# An antibody Fv against 5-carboxymethyl-2-hydroxymuconate isomerase

The target is 5-carboxymethyl-2-hydroxymuconate isomerase from an Oceanospirillaceae bacterium.

Target sequence: MPHCVIEISNQLSNSVTPEKLLRSVFEVHVKSGLFEPDHIKVRCTGYDHQVCGTGSDRFIHATSHIMAGRTPEQKKGLSNMIVQCLIDLGITSAAMSAQVVDLDPSYVTFSD

Starting design: VH: EVQLVESGGGLIQPGGSLRLSCAASGLTVSKYYMHWVRQAPGKGLEWVSVLGLEGDADYADSVKGRFTISRNNSKNTLYLQMNSLRAEDTAIYYCARVWDMQLSSWGQGTLVTVSS VL: DIQMTQSPSSVSASVGDRVTITCRASQGIDWGLAWYQQKPGKAPQLLIYAISSLQSGVPPRFSGSGSGTDFTLTITSLQPEDFASYYCQQIDYNMIITFGGGTKVEIK

Computed backbone of the complex, before any changes:
Amino acid sequence: MPHCVIEISNQLSNSVTPEKLLRSVFEVHVKSGLFEPDHIKVRCTGYDHQVCGTGSDRFIHATSHIMAGRTPEQKKGLSNMIVQCLIDLGITSAAMSAQVVDLDPSYVTFSD
Amino acid sequence: EVQLVESGGGLIQPGGSLRLSCAASGLTVSKYYMHWVRQAPGKGLEWVSVLGLEGDADYADSVKGRFTISRNNSKNTLYLQMNSLRAEDTAIYYCARVWDMQLSSWGQGTLVTVSS
Amino acid sequence: DIQMTQSPSSVSASVGDRVTITCRASQGIDWGLAWYQQKPGKAPQLLIYAISSLQSGVPPRFSGSGSGTDFTLTITSLQPEDFASYYCQQIDYNMIITFGGGTKVEIK
Repeated sequence: MPHCVIEISNQLSNSVTPEKLLRSVFEVHVKSGLFEPDHIKVRCTGYDHQVCGTGSDRFIHATSHIMAGRTPEQKKGLSNMIVQCLIDLGITSAAMSAQVVDLDPSYVTFSD
Repeated sequence: EVQLVESGGGLIQPGGSLRLSCAASGLTVSKYYMHWVRQAPGKGLEWVSVLGLEGDADYADSVKGRFTISRNNSKNTLYLQMNSLRAEDTAIYYCARVWDMQLSSWGQGTLVTVSS
Repeated sequence: DIQMTQSPSSVSASVGDRVTITCRASQGIDWGLAWYQQKPGKAPQLLIYAISSLQSGVPPRFSGSGSGTDFTLTITSLQPEDFASYYCQQIDYNMIITFGGGTKVEIK
């Protein structure tokens, strides 16, 4: 934890490389100071087909799954930082959003 | 427990140079955004510099071109190289890291006095 | 860079008084607004982070509020240990930090 999952229109791959996107979103989680850096995991998955109200039919949406106990202000702050990160990457003509979700108490990790 | 210990302050003449050190324990400096902040006697707090994860840096306008922030990962130590010092650089210098979206883990600071 | 205008620069108050300190940002701030207390000869201590969240160990007489460009620190019953200087601080996405000019709270 945290686990950040980025859902992205595949058409945006010409605007930002997955490597740059993932690194930038990872760095945002470090900047927030909410997490030990070694615990942060960021990944993305692409979509070939979508409909968006913007008319461009392109989107990027990030969901960060974190341990419970953060305040609403901290969670909204992280969401705002993620969206600002996407803007600074130069992503345009796409619906951009982020949210932060508490992990269920059933969350378990395994380490060797 | 995170501890940051500043050192290297002293009395120096204008135009001189000085290197401050911030020795860290309880965290690995290369994994965090590390900052220098200063406070002139009787004045408020002033941000000085930040060092990013990839070694990229930013500086306050008042010190740009004269100060360089850096780190030595094997010594787990942050540095501030201060060149072309001026009387207005006289201050207590603190290092800090960001935690919970604000500066935390402040050391006790090291005094730099720039005087003839 | 975001500029932080803090007021008042000083206030004289008695034990038991309500003290209000304000910070105004030159641009809207959605996150990263904190308040620090500093006693003479000591390093700053965090009071409030993320606009309104109390740091562990901070008495409930301290509170933070605000949004957009206007933020407030309130002490609802001033105690002898609260005579100190107070600073607001913002941090932007690029990790550039700006402090308010400070407010000295003194015994009347």

HC and LC mark the antibody's heavy and light chains, each numbered sequentially. Every structure and outcome here is a computed prediction, not a measurement.

The starting design straddles the target's Gly33–Glu36 loop and neighboring helices. HC Trp99, Asp100 and Met101 lie along the loop, while HC Lys31 forms a salt bridge with target Asp38. LC Trp31 and Tyr93 rest on the helix carrying target Met81 and Gln84. Each mutant is compared with the baseline, the best design so far.

## The CDR3 loops and their surroundings

Problem: Is predicted binding stronger or weaker with HC D100N?

Solution: Neither, and the baseline stays. Asp and Asn make the same backbone-to-backbone hydrogen bond with target Gly33, suggesting that this CDR-H3 position needs no charge. Elsewhere, LC Asp30 gains a hydrogen bond to target Asn80, and LC Ser52 loses one to target Glu73.

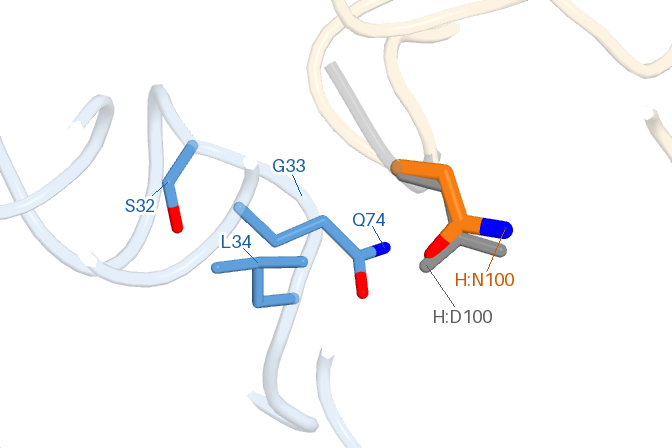
HC D100N near target Gly33 and Gln74, with the old side chain gray, the new one orange and target residues blue. Here and below, any dashes link polar atoms that lie close in one sampled model; the text follows the consensus of the predictions, so the two can differ.

Problem: Should we worry about LC Y93P?

Solution: Yes, binding is predicted to worsen greatly. In CDR-L3, Tyr93 covers target Val28, Gln84, Cys85 and Asp88 and makes a backbone hydrogen bond with target Lys31. The mutant has no reliable pose, perhaps because nothing in this design makes up for the lost ring.

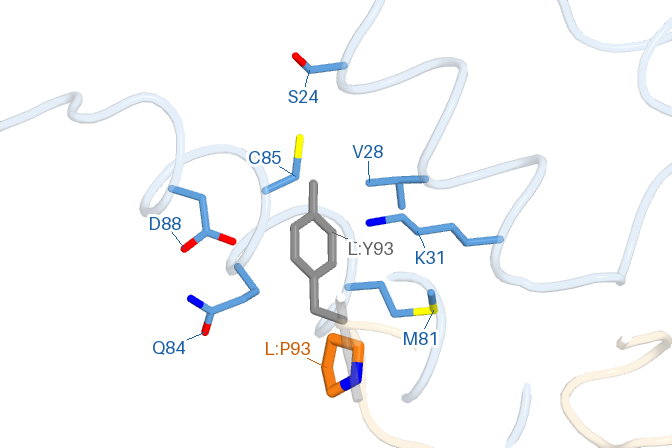
LC Y93P near target Val28, Lys31, Gln84 and Asp88.

Problem: Which way does affinity move with HC M101I, LC Y49L and LC Y93R?

Solution: Sharply downward, by prediction. HC Met101 nestles among target Ser32, Leu34, Gln74, Gly77 and Leu78, where branched Ile may fit poorly. Target Gln74 also supports the ring of framework residue LC Tyr49, which is replaced along with that of LC Tyr93. No dependable complex emerges, and the blame cannot be divided.

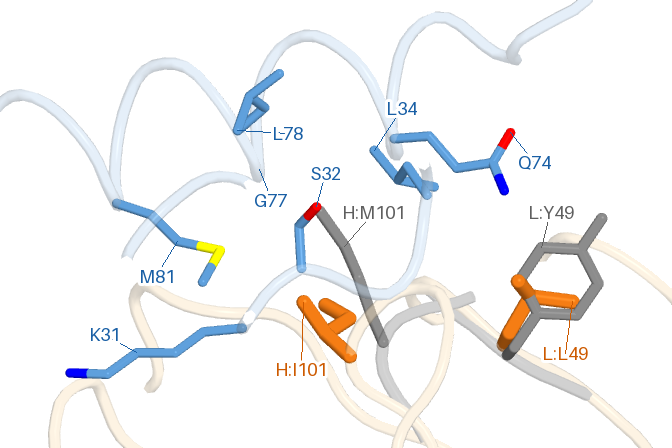
HC M101I and LC Y49L overlaid on the baseline pose, near target Leu34, Gln74 and Leu78.

Problem: Does a mutant with HC Y32T, HC V98Q and LC S53R gain or lose affinity?

Solution: It is predicted to lose a great deal, and its placement is uncertain. HC Tyr32 hydrogen-bonds to target Glu36 and leans on Pro37, contacts that Thr may be too short to make. HC Val98 and LC Ser53 only graze the target, so longer replacements could crowd it. Any of the three might be responsible.

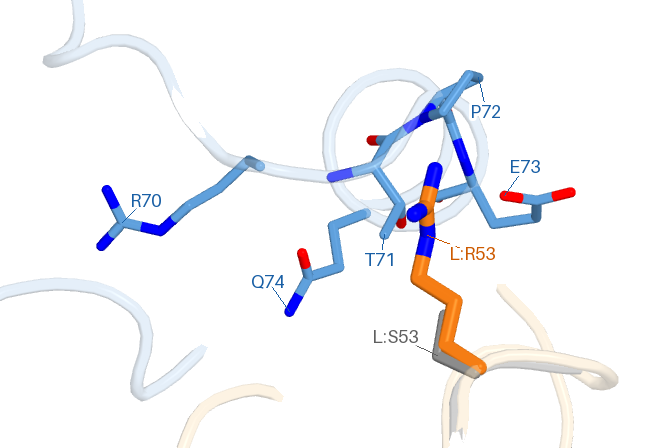
LC S53R overlaid on the baseline pose, near target Thr71 and Glu73.

## The heavy-chain loops and the rim

Problem: Stronger or weaker with HC E54L and LC D30G?

Solution: Much weaker in the prediction, with no settled pose. HC Glu54 sits near the like-charged target Glu27, and LC Asp30 just brushes target Asn80. These contacts do not explain the loss.

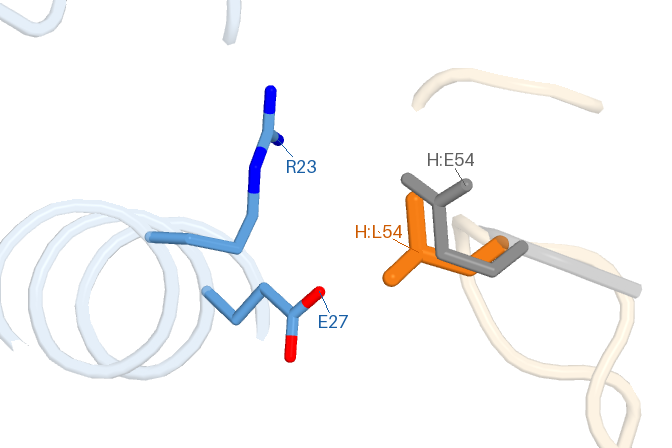
HC E54L overlaid on the baseline pose, near target Arg23 and Glu27.

Problem: Is HC W99L cause for concern?

Solution: Yes, modelled binding falls steeply and the pose becomes unreliable. Trp99 lies against target Gly33 and Phe35. Glycine leaves the backbone exposed, which probably suits a broad, flat ring better than Leu.

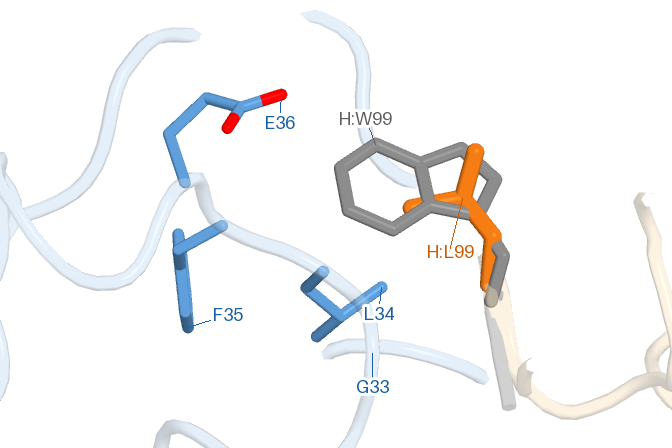
HC W99L near target Gly33 and Phe35.

Problem: Where does affinity go with HC K31L, HC V98L and LC Y49F?

Solution: Far downward in the model, which finds no convincing pose. HC Lys31 touches target Pro37 and pairs with Asp38, a salt bridge Leu cannot form. HC Leu98 adds bulk and LC Phe49 lacks a hydroxyl, but the three effects are inseparable.

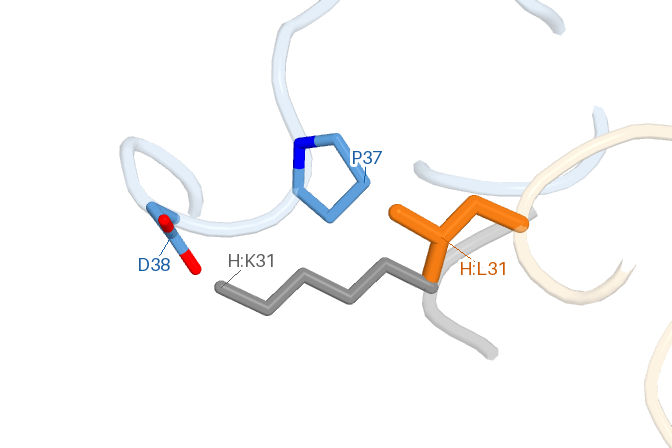
HC K31L near target Pro37 and Asp38.

Problem: Do HC Y32R, HC Y33W and LC Y93E bring a gain or a loss?

Solution: A large predicted loss, with no trustworthy structure. All three tyrosines touch the target, HC Tyr33 at Val30 and Lys31. LC Glu93 might also repel target Asp88, though no mutation is isolated here.

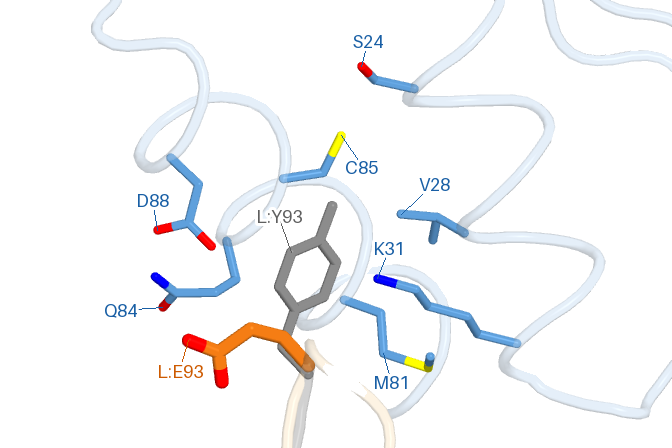
LC Y93E overlaid on the baseline pose, near target Val28, Gln84 and Asp88.

Problem: Which word fits HC L53R, stronger or weaker?

Solution: Stronger, by prediction, and it becomes the baseline. In CDR-H2, Arg keeps Leu's contact with target Val30 and adds a salt bridge to Glu27. HC Tyr33 now hydrogen-bonds to that glutamate too, and HC Glu54 no longer sits close to it, although HC Lys31 slips off target Pro37. Arginine's greasy stem and charged tip seem well matched to this mixed patch.

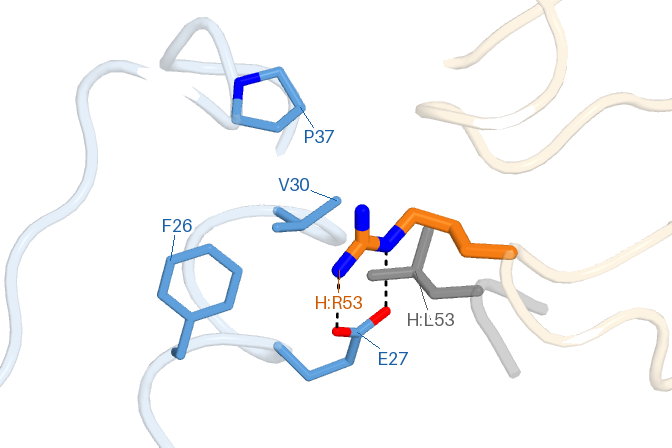
HC L53R near target Glu27 and Val30.

## The edges of the interface

Problem: Should LC D30R, S53G and Y93P together worry us?

Solution: No, they are predicted to enhance binding, and all three carry forward. In CDR-L1, Arg30 keeps a backbone hydrogen bond with target Asn80 and adds a salt bridge to Asp88. Gly53 only skims target Glu73. Pro93 gives up the tyrosine's packing but retains the backbone bond to target Lys31.

LC Trp31 leaves target Gly77 for Val28 and Lys31, and LC Tyr49 gains a hydrogen bond to target Thr71. These new contacts may explain why proline, harmful alone, is tolerated here, but the credit belongs to the set.

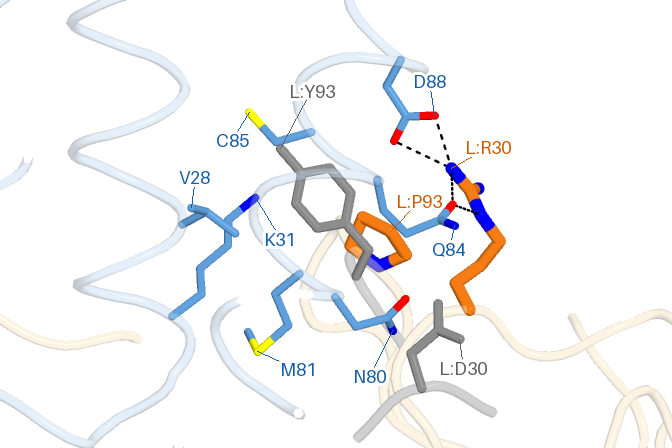
LC Y93P and D30R near target Lys31, Asn80 and Asp88.

Problem: In which direction do HC E54S and Q102G move affinity?

Solution: Far upward in the prediction, giving a new baseline. Neither position holds a steady target contact before or after, while HC Trp99 loses packing on target Glu36 and HC Met101 on target Ser32. The contacts do not account for the gain. Less negative charge or a more flexible CDR-H3 is only a guess.

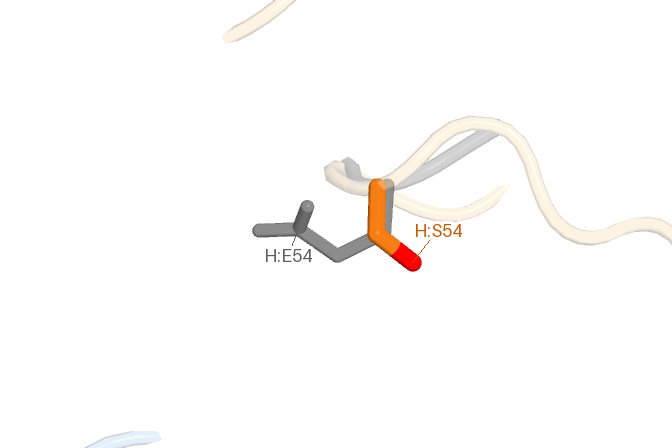
HC E54S, with no target residue near enough to be drawn.

Problem: Does LC G53K gain or lose affinity?

Solution: It is expected to lose heavily, and the pose is no longer credible. Gly53, in CDR-L2, lightly touches target Glu73, yet the opposite charge brings no benefit. Ser and Gly are accommodated while both the Lys and Arg mutants fare badly, suggesting that a long, positive side chain fits poorly.

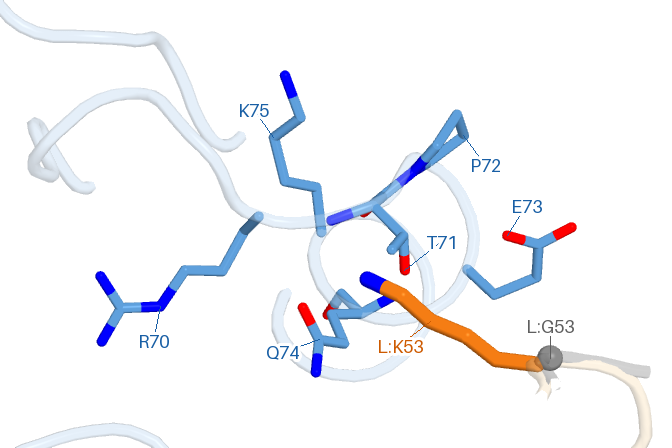
LC G53K overlaid on the baseline pose, near target Arg70, Glu73 and Lys75.

## The tyrosines and the base of CDR-H3

Problem: Is binding stronger or weaker with LC Y49K?

Solution: Weaker, as modelled. Tyr49 hydrogen-bonds to target Thr71 and rests on Glu73 and Gln74, whereas Lys keeps only Gln74. LC Trp31 also loses target Gln84. New contacts from HC Trp99 to target Glu36 and HC Asp100 to target Gln74 apparently cannot compensate.

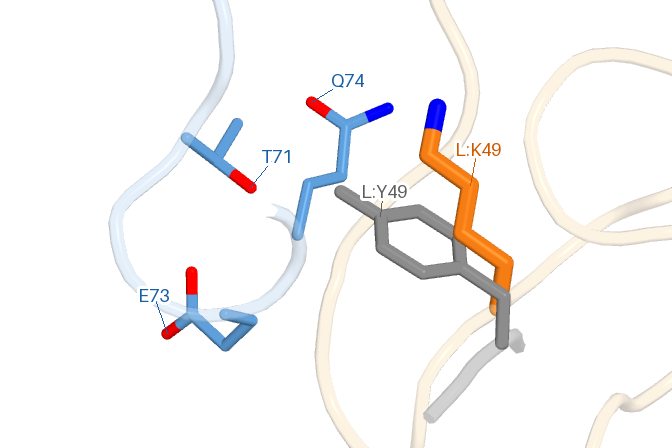
LC Y49K near target Thr71, Glu73 and Gln74.

Problem: Need we worry about HC Y33F with LC R30D?

Solution: Yes, predicted binding is far worse. HC Phe33 still covers target Val30 and Lys31 but has no hydroxyl for Glu27. LC Asp30 forfeits Arg's bonds to target Asn80, Gln84 and Asp88, and LC Trp31 leaves target Val28 and Lys31. Either mutation, or both, could drive the decline.

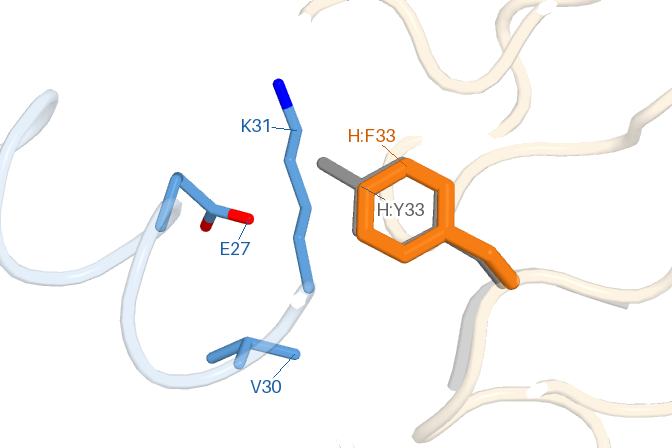
HC Y33F near target Glu27, Val30 and Lys31.

Problem: Which way does HC V98T shift affinity?

Solution: Downward, by prediction. Val98 grazes target Lys31, Ser32 and Gly33, Thr misses Ser32, and HC Trp99 gains contact with target Leu34. Such small shifts explain little. Since the Gln and Leu mutants also fare poorly, albeit with other mutations, the site may prefer a compact, nonpolar side chain.

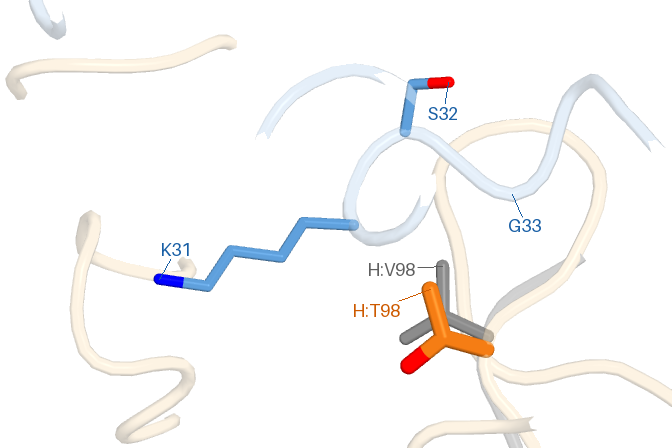
HC V98T near target Lys31, Ser32 and Gly33.

## The whole interface

The best design carries HC L53R, E54S and Q102G with LC D30R, S53G and Y93P. It has a confidently modelled interface and is predicted to bind far better than the start.

Final design: VH: EVQLVESGGGLIQPGGSLRLSCAASGLTVSKYYMHWVRQAPGKGLEWVSVLGRSGDADYADSVKGRFTISRNNSKNTLYLQMNSLRAEDTAIYYCARVWDMGLSSWGQGTLVTVSS VL: DIQMTQSPSSVSASVGDRVTITCRASQGIRWGLAWYQQKPGKAPQLLIYAISGLQSGVPPRFSGSGSGTDFTLTITSLQPEDFASYYCQQIDPNMIITFGGGTKVEIK

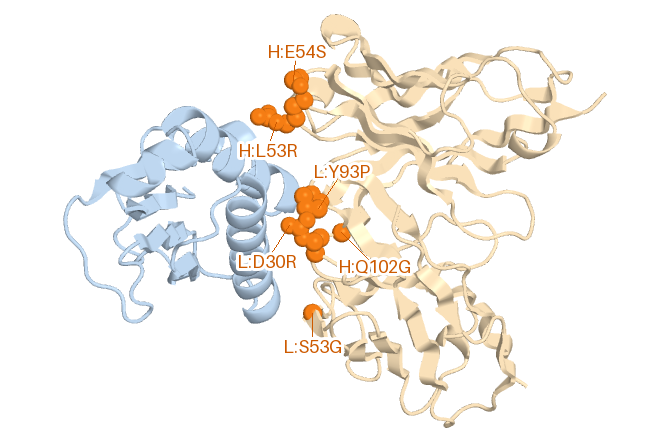
The final complex, with the target pale blue, the binder pale orange and side chains that differ from the start as orange spheres.

The predictions favor a large aromatic at HC 99 over the target's Gly33 loop, flanked by compact Val98 and by backbone hydrogen bonds from HC 100 (Asp or Asn) and Met101. They favor positive side chains facing the target's acids: HC Arg53 at Glu27 and, on less direct evidence, LC Arg30 at Asp88 and HC Lys31 at Asp38. Tyrosines at HC 32, HC 33 and LC 49 combine packing with hydrogen bonds, while LC Trp31 spans both helices. Small residues at HC 54 and 102 are favored as a pair.

The predictions argue against shrinking HC Trp99, making HC 98 polar, placing Lys at LC 49 or 53, and introducing LC Pro93 without its accompanying mutations.